Student: The target is the bacterial chemotaxis protein CheC: MFLLSELEEDALKEFFNLGLGMAADSLSQMVHNEVLLKLPKLKVVPYEEATRMLSAGQDEKLVAVRQTFKGELMGTALLVFPGSESLELVRTLLSEDMALEVLAELEQETLLDVGNVILNAFLESFTQMLRLEFEFEEAEFLRGSSRFLLDITSHVAVQGDELVEQATDNDRAFVLMMDFKTSDEENTQHTLSGFVVLLFSKPAMLTLKRELALILANL

The starting binder is a nanobody: DVQLVESGGGLVQAGGSLRLSCAASGFPLKNYFIKWGRQAPGKGREWVSGISAKTNKNAYAKSVKGRFTISRDNAKNTLYLQMNNLKPEDTALYYCARKESIITAKEYWGQGTQVTVSS

Backbone model:
Amino acid sequence: MFLLSELEEDALKEFFNLGLGMAADSLSQMVHNEVLLKLPKLKVVPYEEATRMLSAGQDEKLVAVRQTFKGELMGTALLVFPGSESLELVRTLLSEDMALEVLAELEQETLLDVGNVILNAFLESFTQMLRLEFEFEEAEFLRGSSRFLLDITSHVAVQGDELVEQATDNDRAFVLMMDFKTSDEENTQHTLSGFVVLLFSKPAMLTLKRELALILANL
Amino acid sequence: DVQLVESGGGLVQAGGSLRLSCAASGFPLKNYFIKWGRQAPGKGREWVSGISAKTNKNAYAKSVKGRFTISRDNAKNTLYLQMNNLKPEDTALYYCARKESIITAKEYWGQGTQVTVSS
């Protein structure tokens, strides 16, 4: 089964670029330092390949923000950073001169706020472009390996408390690779890499493909 | 209206203690990142201590860790800073401030309360 045609993927990439631009603007207005998000590279891959992509940074411990959504689309969004780089992101986003152990104490709250800005921008793009309604659950902070994060994410993608078997049979992941570019007051550029992973239920995948086909047919 | 009113400052000898209070009105203190900052004469503002909203963690500047304790009373909507073993370099105008979130640069702060530590 084709999940997306080349044109459907290009349309999604454009939607995500617009949403990411809004997220970057919001972050830059909120934080002390200049923050830019680069144009994401979208991949639609098997679940097992998504696990390998998240591990490619050679950091076995990742930090993540997860936000589940339900309604006319059901799924989970996951914002992922290498654990070795998360404290540098925290330092960049905070305007205070803080010791390293203080940054570690504030990491969770800082990344939850970043995740809310970024994930809401992506999900708002879906609402506006697809004319679909869904609700967002409260964001959660997670730590673990890429396999742990994806496994725990795939087991909660059902309305209510029911678990869905999320074997990698037919499941696809939308993986967006993005870079944070930041500048400190000394004009030193820093690039930190992150991922956004979207997992949709099987009915949601069919709905998404149908809505994308309708949008493209009306061009 | 967002308002923050600091009190409890004064003159104290080195080695002494003071307890600062910050009464908040117009918003529930527990929902925001709240901090103490200070400004010595002729110097920029320095953050001192903060309490996170979501994780309920206390954080301290290195220069005051072990000597200062931040706390809050949600029922009274009041933030506290217990300052022990005060040093002359702690002399400053002390402010409490509210941030919308921990990553937000924009702050709302009060007029401050003066702490003067004599040698």

What is the site like?

Tutor: It is mostly helical. CheC offers hydrophobic side chains, including Met30, Val31, Leu93, Leu94 and Leu106, beside the acidic Glu105, Glu109 and Asp113. Every structure here, and every gain, loss or tie, is computed rather than measured. Numbering runs sequentially along each chain, with no antibody scheme. Each design is compared with the best so far, called the reference.

Student: What happens when the binder's Ser52, in CDR2, changes to Asn?

Tutor: The starting nanobody cannot be placed reliably on CheC, so Ser52 has no assignable contacts. The design comes out behind in the prediction. Its placement is also uncertain, leaving the cause open.

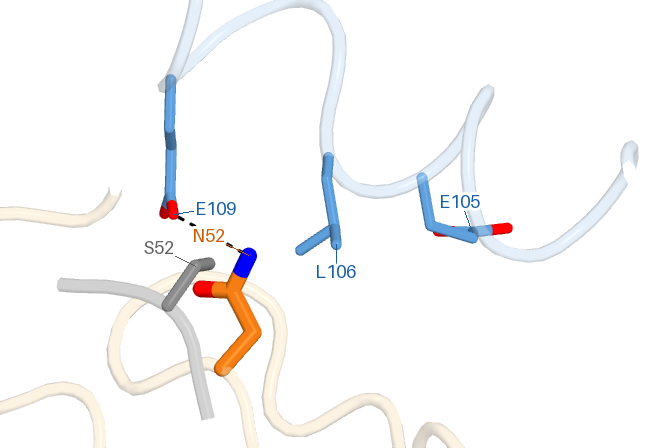
Ser52 to Asn near CheC's Glu105, Leu106 and Glu109, with the old side chain gray, the new one orange and target residues blue. Throughout, dashed lines are the polar contacts of just the one model drawn; the discussion ignores those that don't recur across predictions.

Student: And Ser101 to Ala with Ile103 to Met, both in CDR3?

Tutor: The old contacts are again unknown. This is expected to be a weaker binder. No dependable binding geometry emerges, and neither change can be blamed separately.

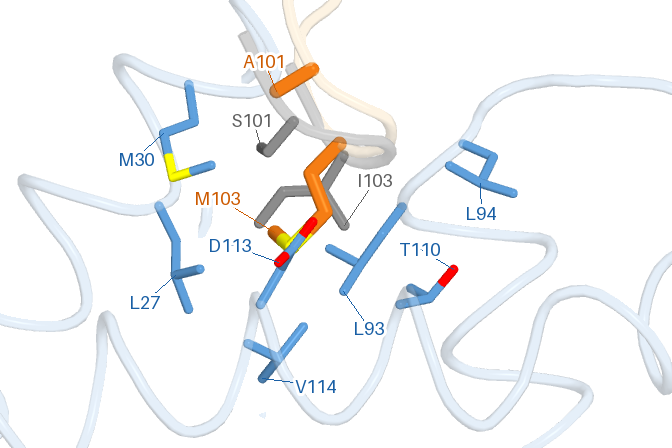
Ser101 to Ala and Ile103 to Met, near CheC's Met30, Leu93 and Asp113.

Student: What about Ser101 to Glu with Ile103 to Val?

Tutor: From the same unplaced start, this pair also falls behind in the prediction. There are no trustworthy contacts to explain why, and the start remains the reference.

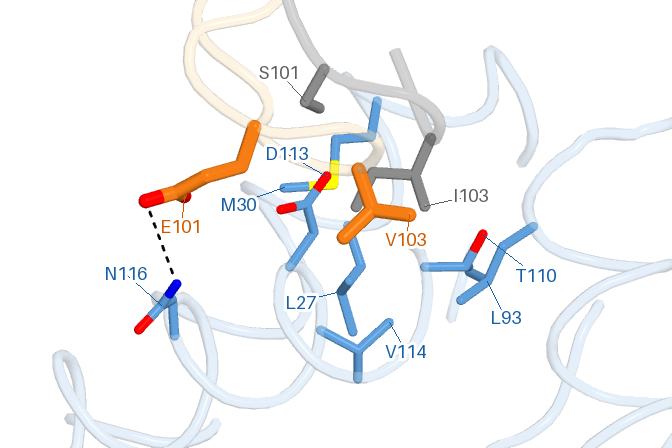
Ser101 to Glu and Ile103 to Val, near CheC's Met30, Asp113 and Asn116.

Student: How does Lys57 to Thr, in CDR2, fare?

Tutor: Lys57 has no known partners either. The design is expected to be a stronger binder and becomes the reference. The nanobody now takes a defined position, with Thr57 against CheC's Glu105 and Leu106. A compact side chain may fit here better than a long lysine, despite the nearby negative charge.

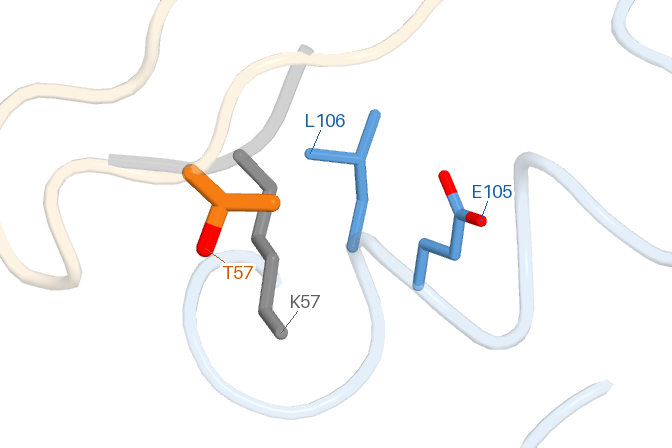
Lys57 to Thr, beside CheC's Glu105 and Leu106.

Student: With Thr57 kept, what does Ser52 to Thr do?

Tutor: Ser52 rests against the target's Glu109. The design comes out far ahead in the prediction, so Thr52 joins the reference. It touches the same glutamate, so the contacts alone do not explain the gain. Threonine keeps the hydroxyl and adds a methyl group, which may fill a small gap or steady the loop.

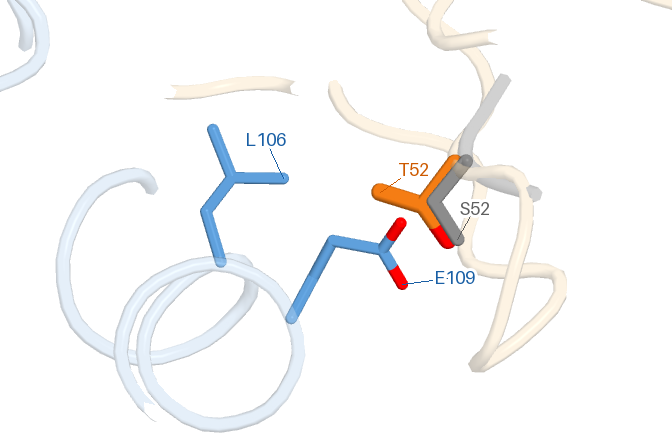
Ser52 to Thr, beside CheC's Leu106 and Glu109.

Student: Suppose Ile103 changes to Glu.

Tutor: Ile103 nestles among CheC's Met30, Val31, Leu93, Thr110, Asp113 and Val114. A much weaker binder is expected, and the complex loses its defined arrangement. Burying a carboxylate in a largely hydrophobic patch, next to Asp113, is probably costly.

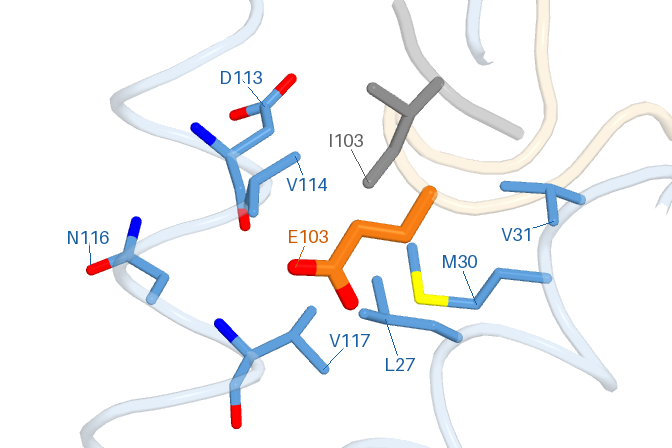
Ile103 to Glu, overlaid on the reference pose near CheC's Met30, Val31, Asp113 and Val114.

Student: What about Lys54 to Arg, in CDR2?

Tutor: Lys54 forms a salt bridge with CheC's Asp113, touches Glu109 and Leu112, and hydrogen-bonds to Glu109 through its backbone. The prediction is essentially a tie, so the reference keeps lysine. Arginine preserves these interactions, suggesting that either long, positive side chain serves, although the binder's Thr55 loses its packing against Glu109.

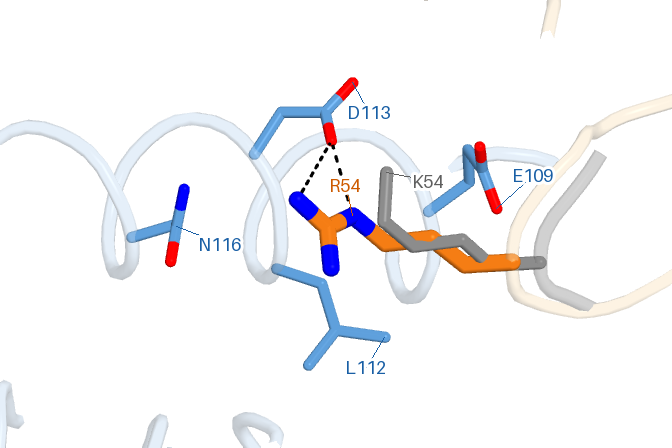
Lys54 to Arg, near CheC's Glu109, Leu112 and Asp113.

Student: And Ala105 to Leu, in CDR3?

Tutor: Ala105 lies against the target's Val31 and His32 and shares a backbone-to-backbone hydrogen bond with Met30. Leucine comes out behind in the prediction. It keeps those contacts, but packing is lost between the binder's Ile103 and CheC's Leu93, and between Thr55 and CheC's Glu109. The added bulk may nudge the nanobody out of position.

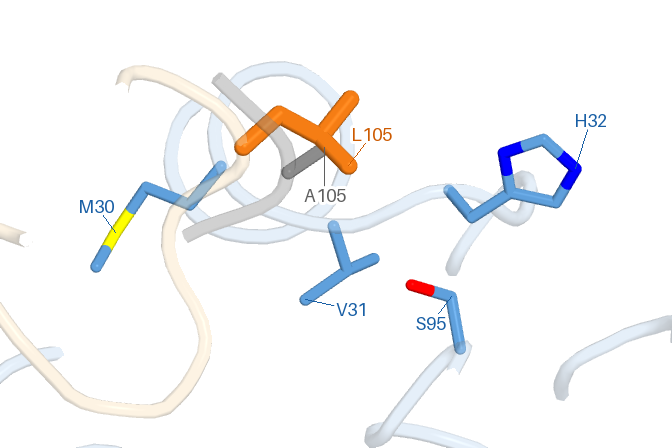
Ala105 to Leu, near CheC's Met30, Val31 and His32.

Student: What if Ala105 changes to Gly?

Tutor: That removes the methyl group beside CheC's Val31 and His32. The design is expected to be a far weaker binder. The backbone bond survives, but both packing contacts go, and the binder's Thr55, Ser101 and Ile103 lose packing against the target's Glu109, Asp113 and Leu93, respectively. Glycine probably leaves a gap and loosens the loop.

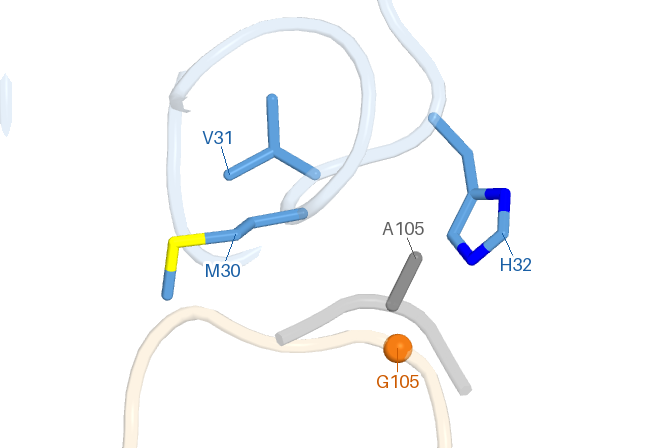
Ala105 to Gly, near CheC's Met30, Val31 and His32.

Student: How about Thr57 to Asn?

Tutor: In the current reference, Thr57 leans on CheC's Glu105. The prediction puts this design behind. Asn57 makes a hydrogen bond to the backbone of Glu105, but the binder's Lys54, Ser101 and Ile103 slip away from the target's Leu112, Asp113 and Leu93, respectively. The new bond seems to come at the expense of the wider fit.

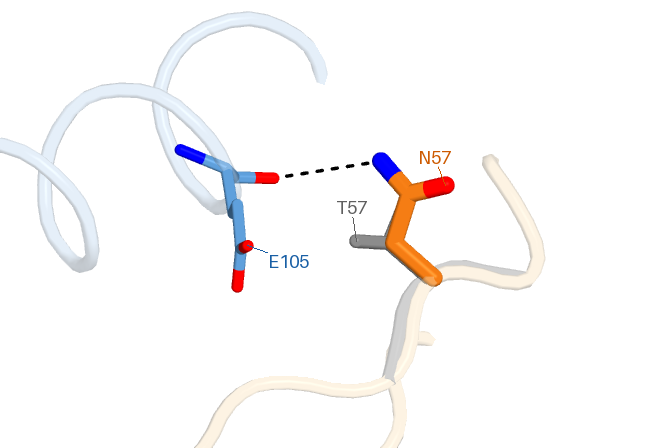
Thr57 to Asn, beside CheC's Glu105.

Student: What does Ile102 to Pro do in CDR3?

Tutor: Ile102 contacts CheC's Leu94, Leu106, Glu109 and Thr110, and its backbone hydrogen-bonds to Asp113. This design comes out far behind in the prediction. Proline keeps only the Glu109 contact. The binder's Ser101 gains a hydrogen bond to Asp113, but Ile103 loses the target's Asp113 and Val114, and Thr55 its packing with Glu109. Proline has no backbone NH to donate and less reach, which likely explains the damage.

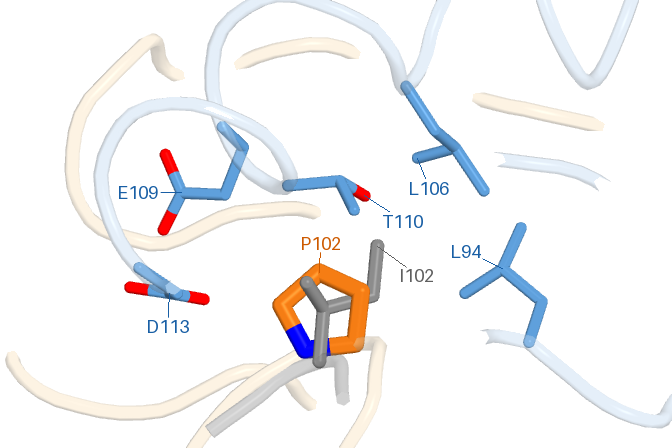
Ile102 to Pro, among CheC's Leu94, Leu106, Glu109 and Asp113.

Student: And Ile102 to Val?

Tutor: This trims a carbon from the side chain that reaches the target's Leu94, Leu106, Glu109 and Thr110. A weaker binder is expected. Valine retains Leu94, Glu109 and the backbone bond but misses Leu106 and Thr110, while the binder's Thr55 again loses its Glu109 packing. Valine appears too short for the space.

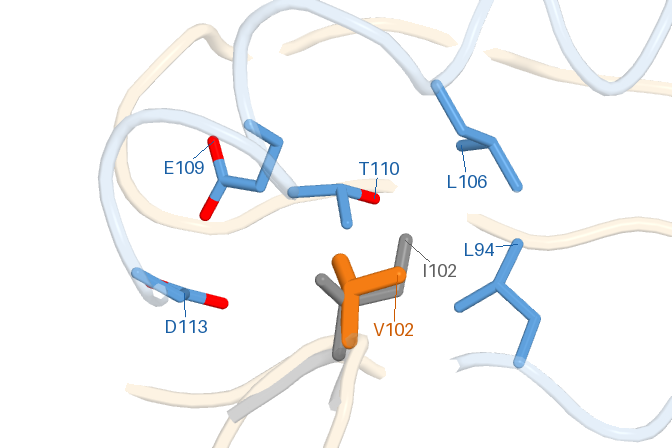
Ile102 to Val, among CheC's Leu94, Leu106, Glu109 and Thr110.

Student: What about Ile103 to Phe?

Tutor: Ile103 occupies the patch around CheC's Met30, Leu93 and Val114. Phenylalanine lands far behind in the prediction, and the nanobody can no longer be placed with confidence. The rigid ring is probably too large, so hydrophobic character alone seems insufficient.

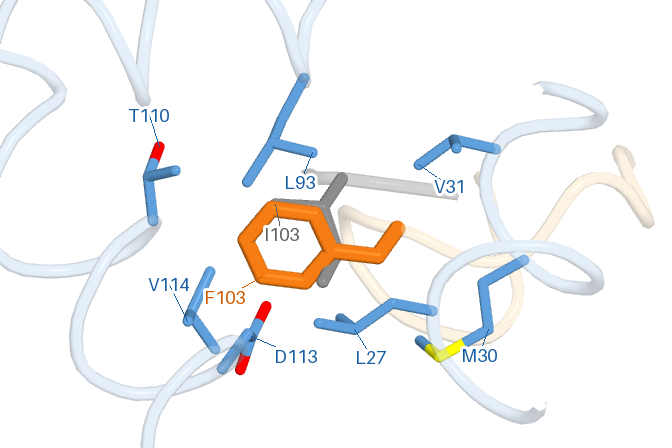
Ile103 to Phe, among CheC's Met30, Val31, Leu93 and Val114.

Student: How does Thr52 to His fare?

Tutor: Thr52 sits against the target's Glu109. The design is expected to be a much weaker binder, with no reliable arrangement on CheC. Together with the asparagine result, this suggests a tight space suited to a small, hydroxyl-bearing residue.

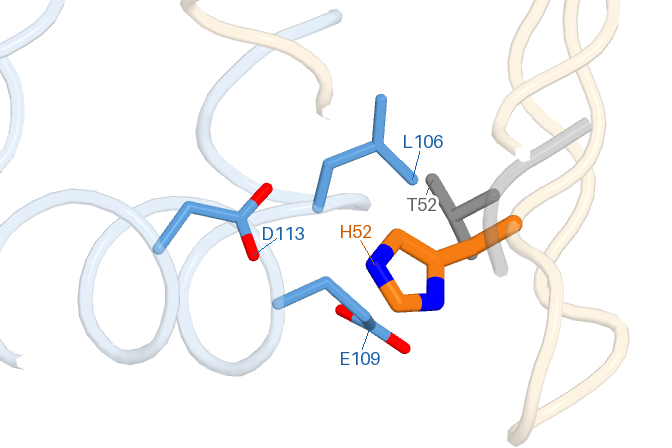
Thr52 to His, near CheC's Leu106, Glu109 and Asp113.

Student: And Ile102 to Leu?

Tutor: Isoleucine touches CheC's Leu94, Leu106, Glu109 and Thr110, with its backbone bonded to Asp113. Its isomer comes out far behind in the prediction. Leucine keeps all those contacts, so they do not account for the drop. Branching next to the backbone may matter, which would fit the milder loss with valine.

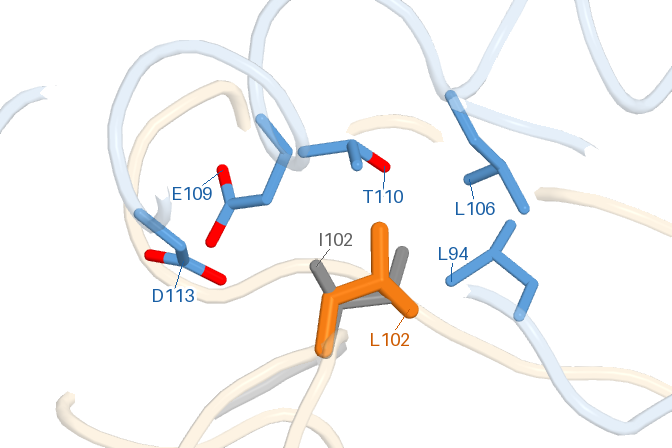
Ile102 to Leu, among CheC's Leu94, Leu106, Glu109 and Thr110.

Student: What happens with Phe33 to Tyr, in CDR1, together with Lys54 to Arg?

Tutor: Phe33 has no consistent contact with CheC, while Lys54 engages its Glu109, Leu112 and Asp113. The design is expected to be a stronger binder and becomes the reference. Arg54 keeps those partners and adds a salt bridge to the target's Glu138, though the binder's Thr55 and Thr57 lose packing against Glu109 and Glu105, respectively. Tyr33 finds no lasting partner on CheC. Since arginine alone is neutral, tyrosine presumably contributes indirectly, either by itself or in concert with it.

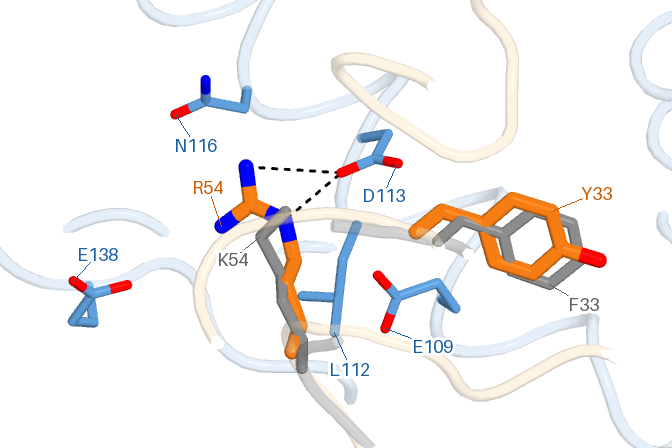
Phe33 to Tyr and Lys54 to Arg, with CheC's Glu109, Leu112, Asp113 and Glu138.

Student: Which design is best overall?

Tutor: The one carrying Tyr33, Thr52, Arg54 and Thr57. It comes out far ahead of the start in the prediction, with moderate confidence in its modelled interface. Its sequence is: DVQLVESGGGLVQAGGSLRLSCAASGFPLKNYYIKWGRQAPGKGREWVSGITARTNTNAYAKSVKGRFTISRDNAKNTLYLQMNNLKPEDTALYYCARKESIITAKEYWGQGTQVTVSS

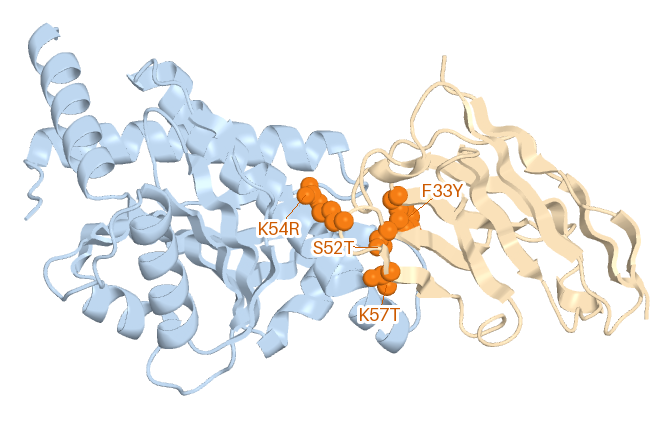
The whole final complex, with CheC pale blue, the nanobody pale orange and side chains that differ from the start as orange spheres.

Student: So what does this target want from a binder?

Tutor: The predictions favor a closely fitted, hydrophobic CDR3. Ile102 meets CheC's Leu94 and Leu106 while offering its backbone NH to Asp113. Ile103 fills the target's patch around Met30, Leu93 and Val114, and Ala105 sets a small methyl group against its Val31 and His32.

In CDR2, they favor compact threonines at 52 and 57 and a long, positive side chain at 54 facing CheC's Asp113, best as arginine paired with Tyr33. The backbone of binder residues 53 to 55 hydrogen-bonds to the target's Glu109. Other modelled contacts are untested by changes: the binder's Trp47 lies against CheC's Glu96, Met98 and Val102, while Lys35 and Lys65 form salt bridges with its Glu96 and Glu105, respectively.

The predictions disfavor glutamate or phenylalanine at 103, proline or even close relatives of isoleucine at 102, glycine or leucine at 105, asparagine or histidine at 52, and lysine or asparagine at 57. At this site, a side chain's shape appears to matter as much as its chemical class.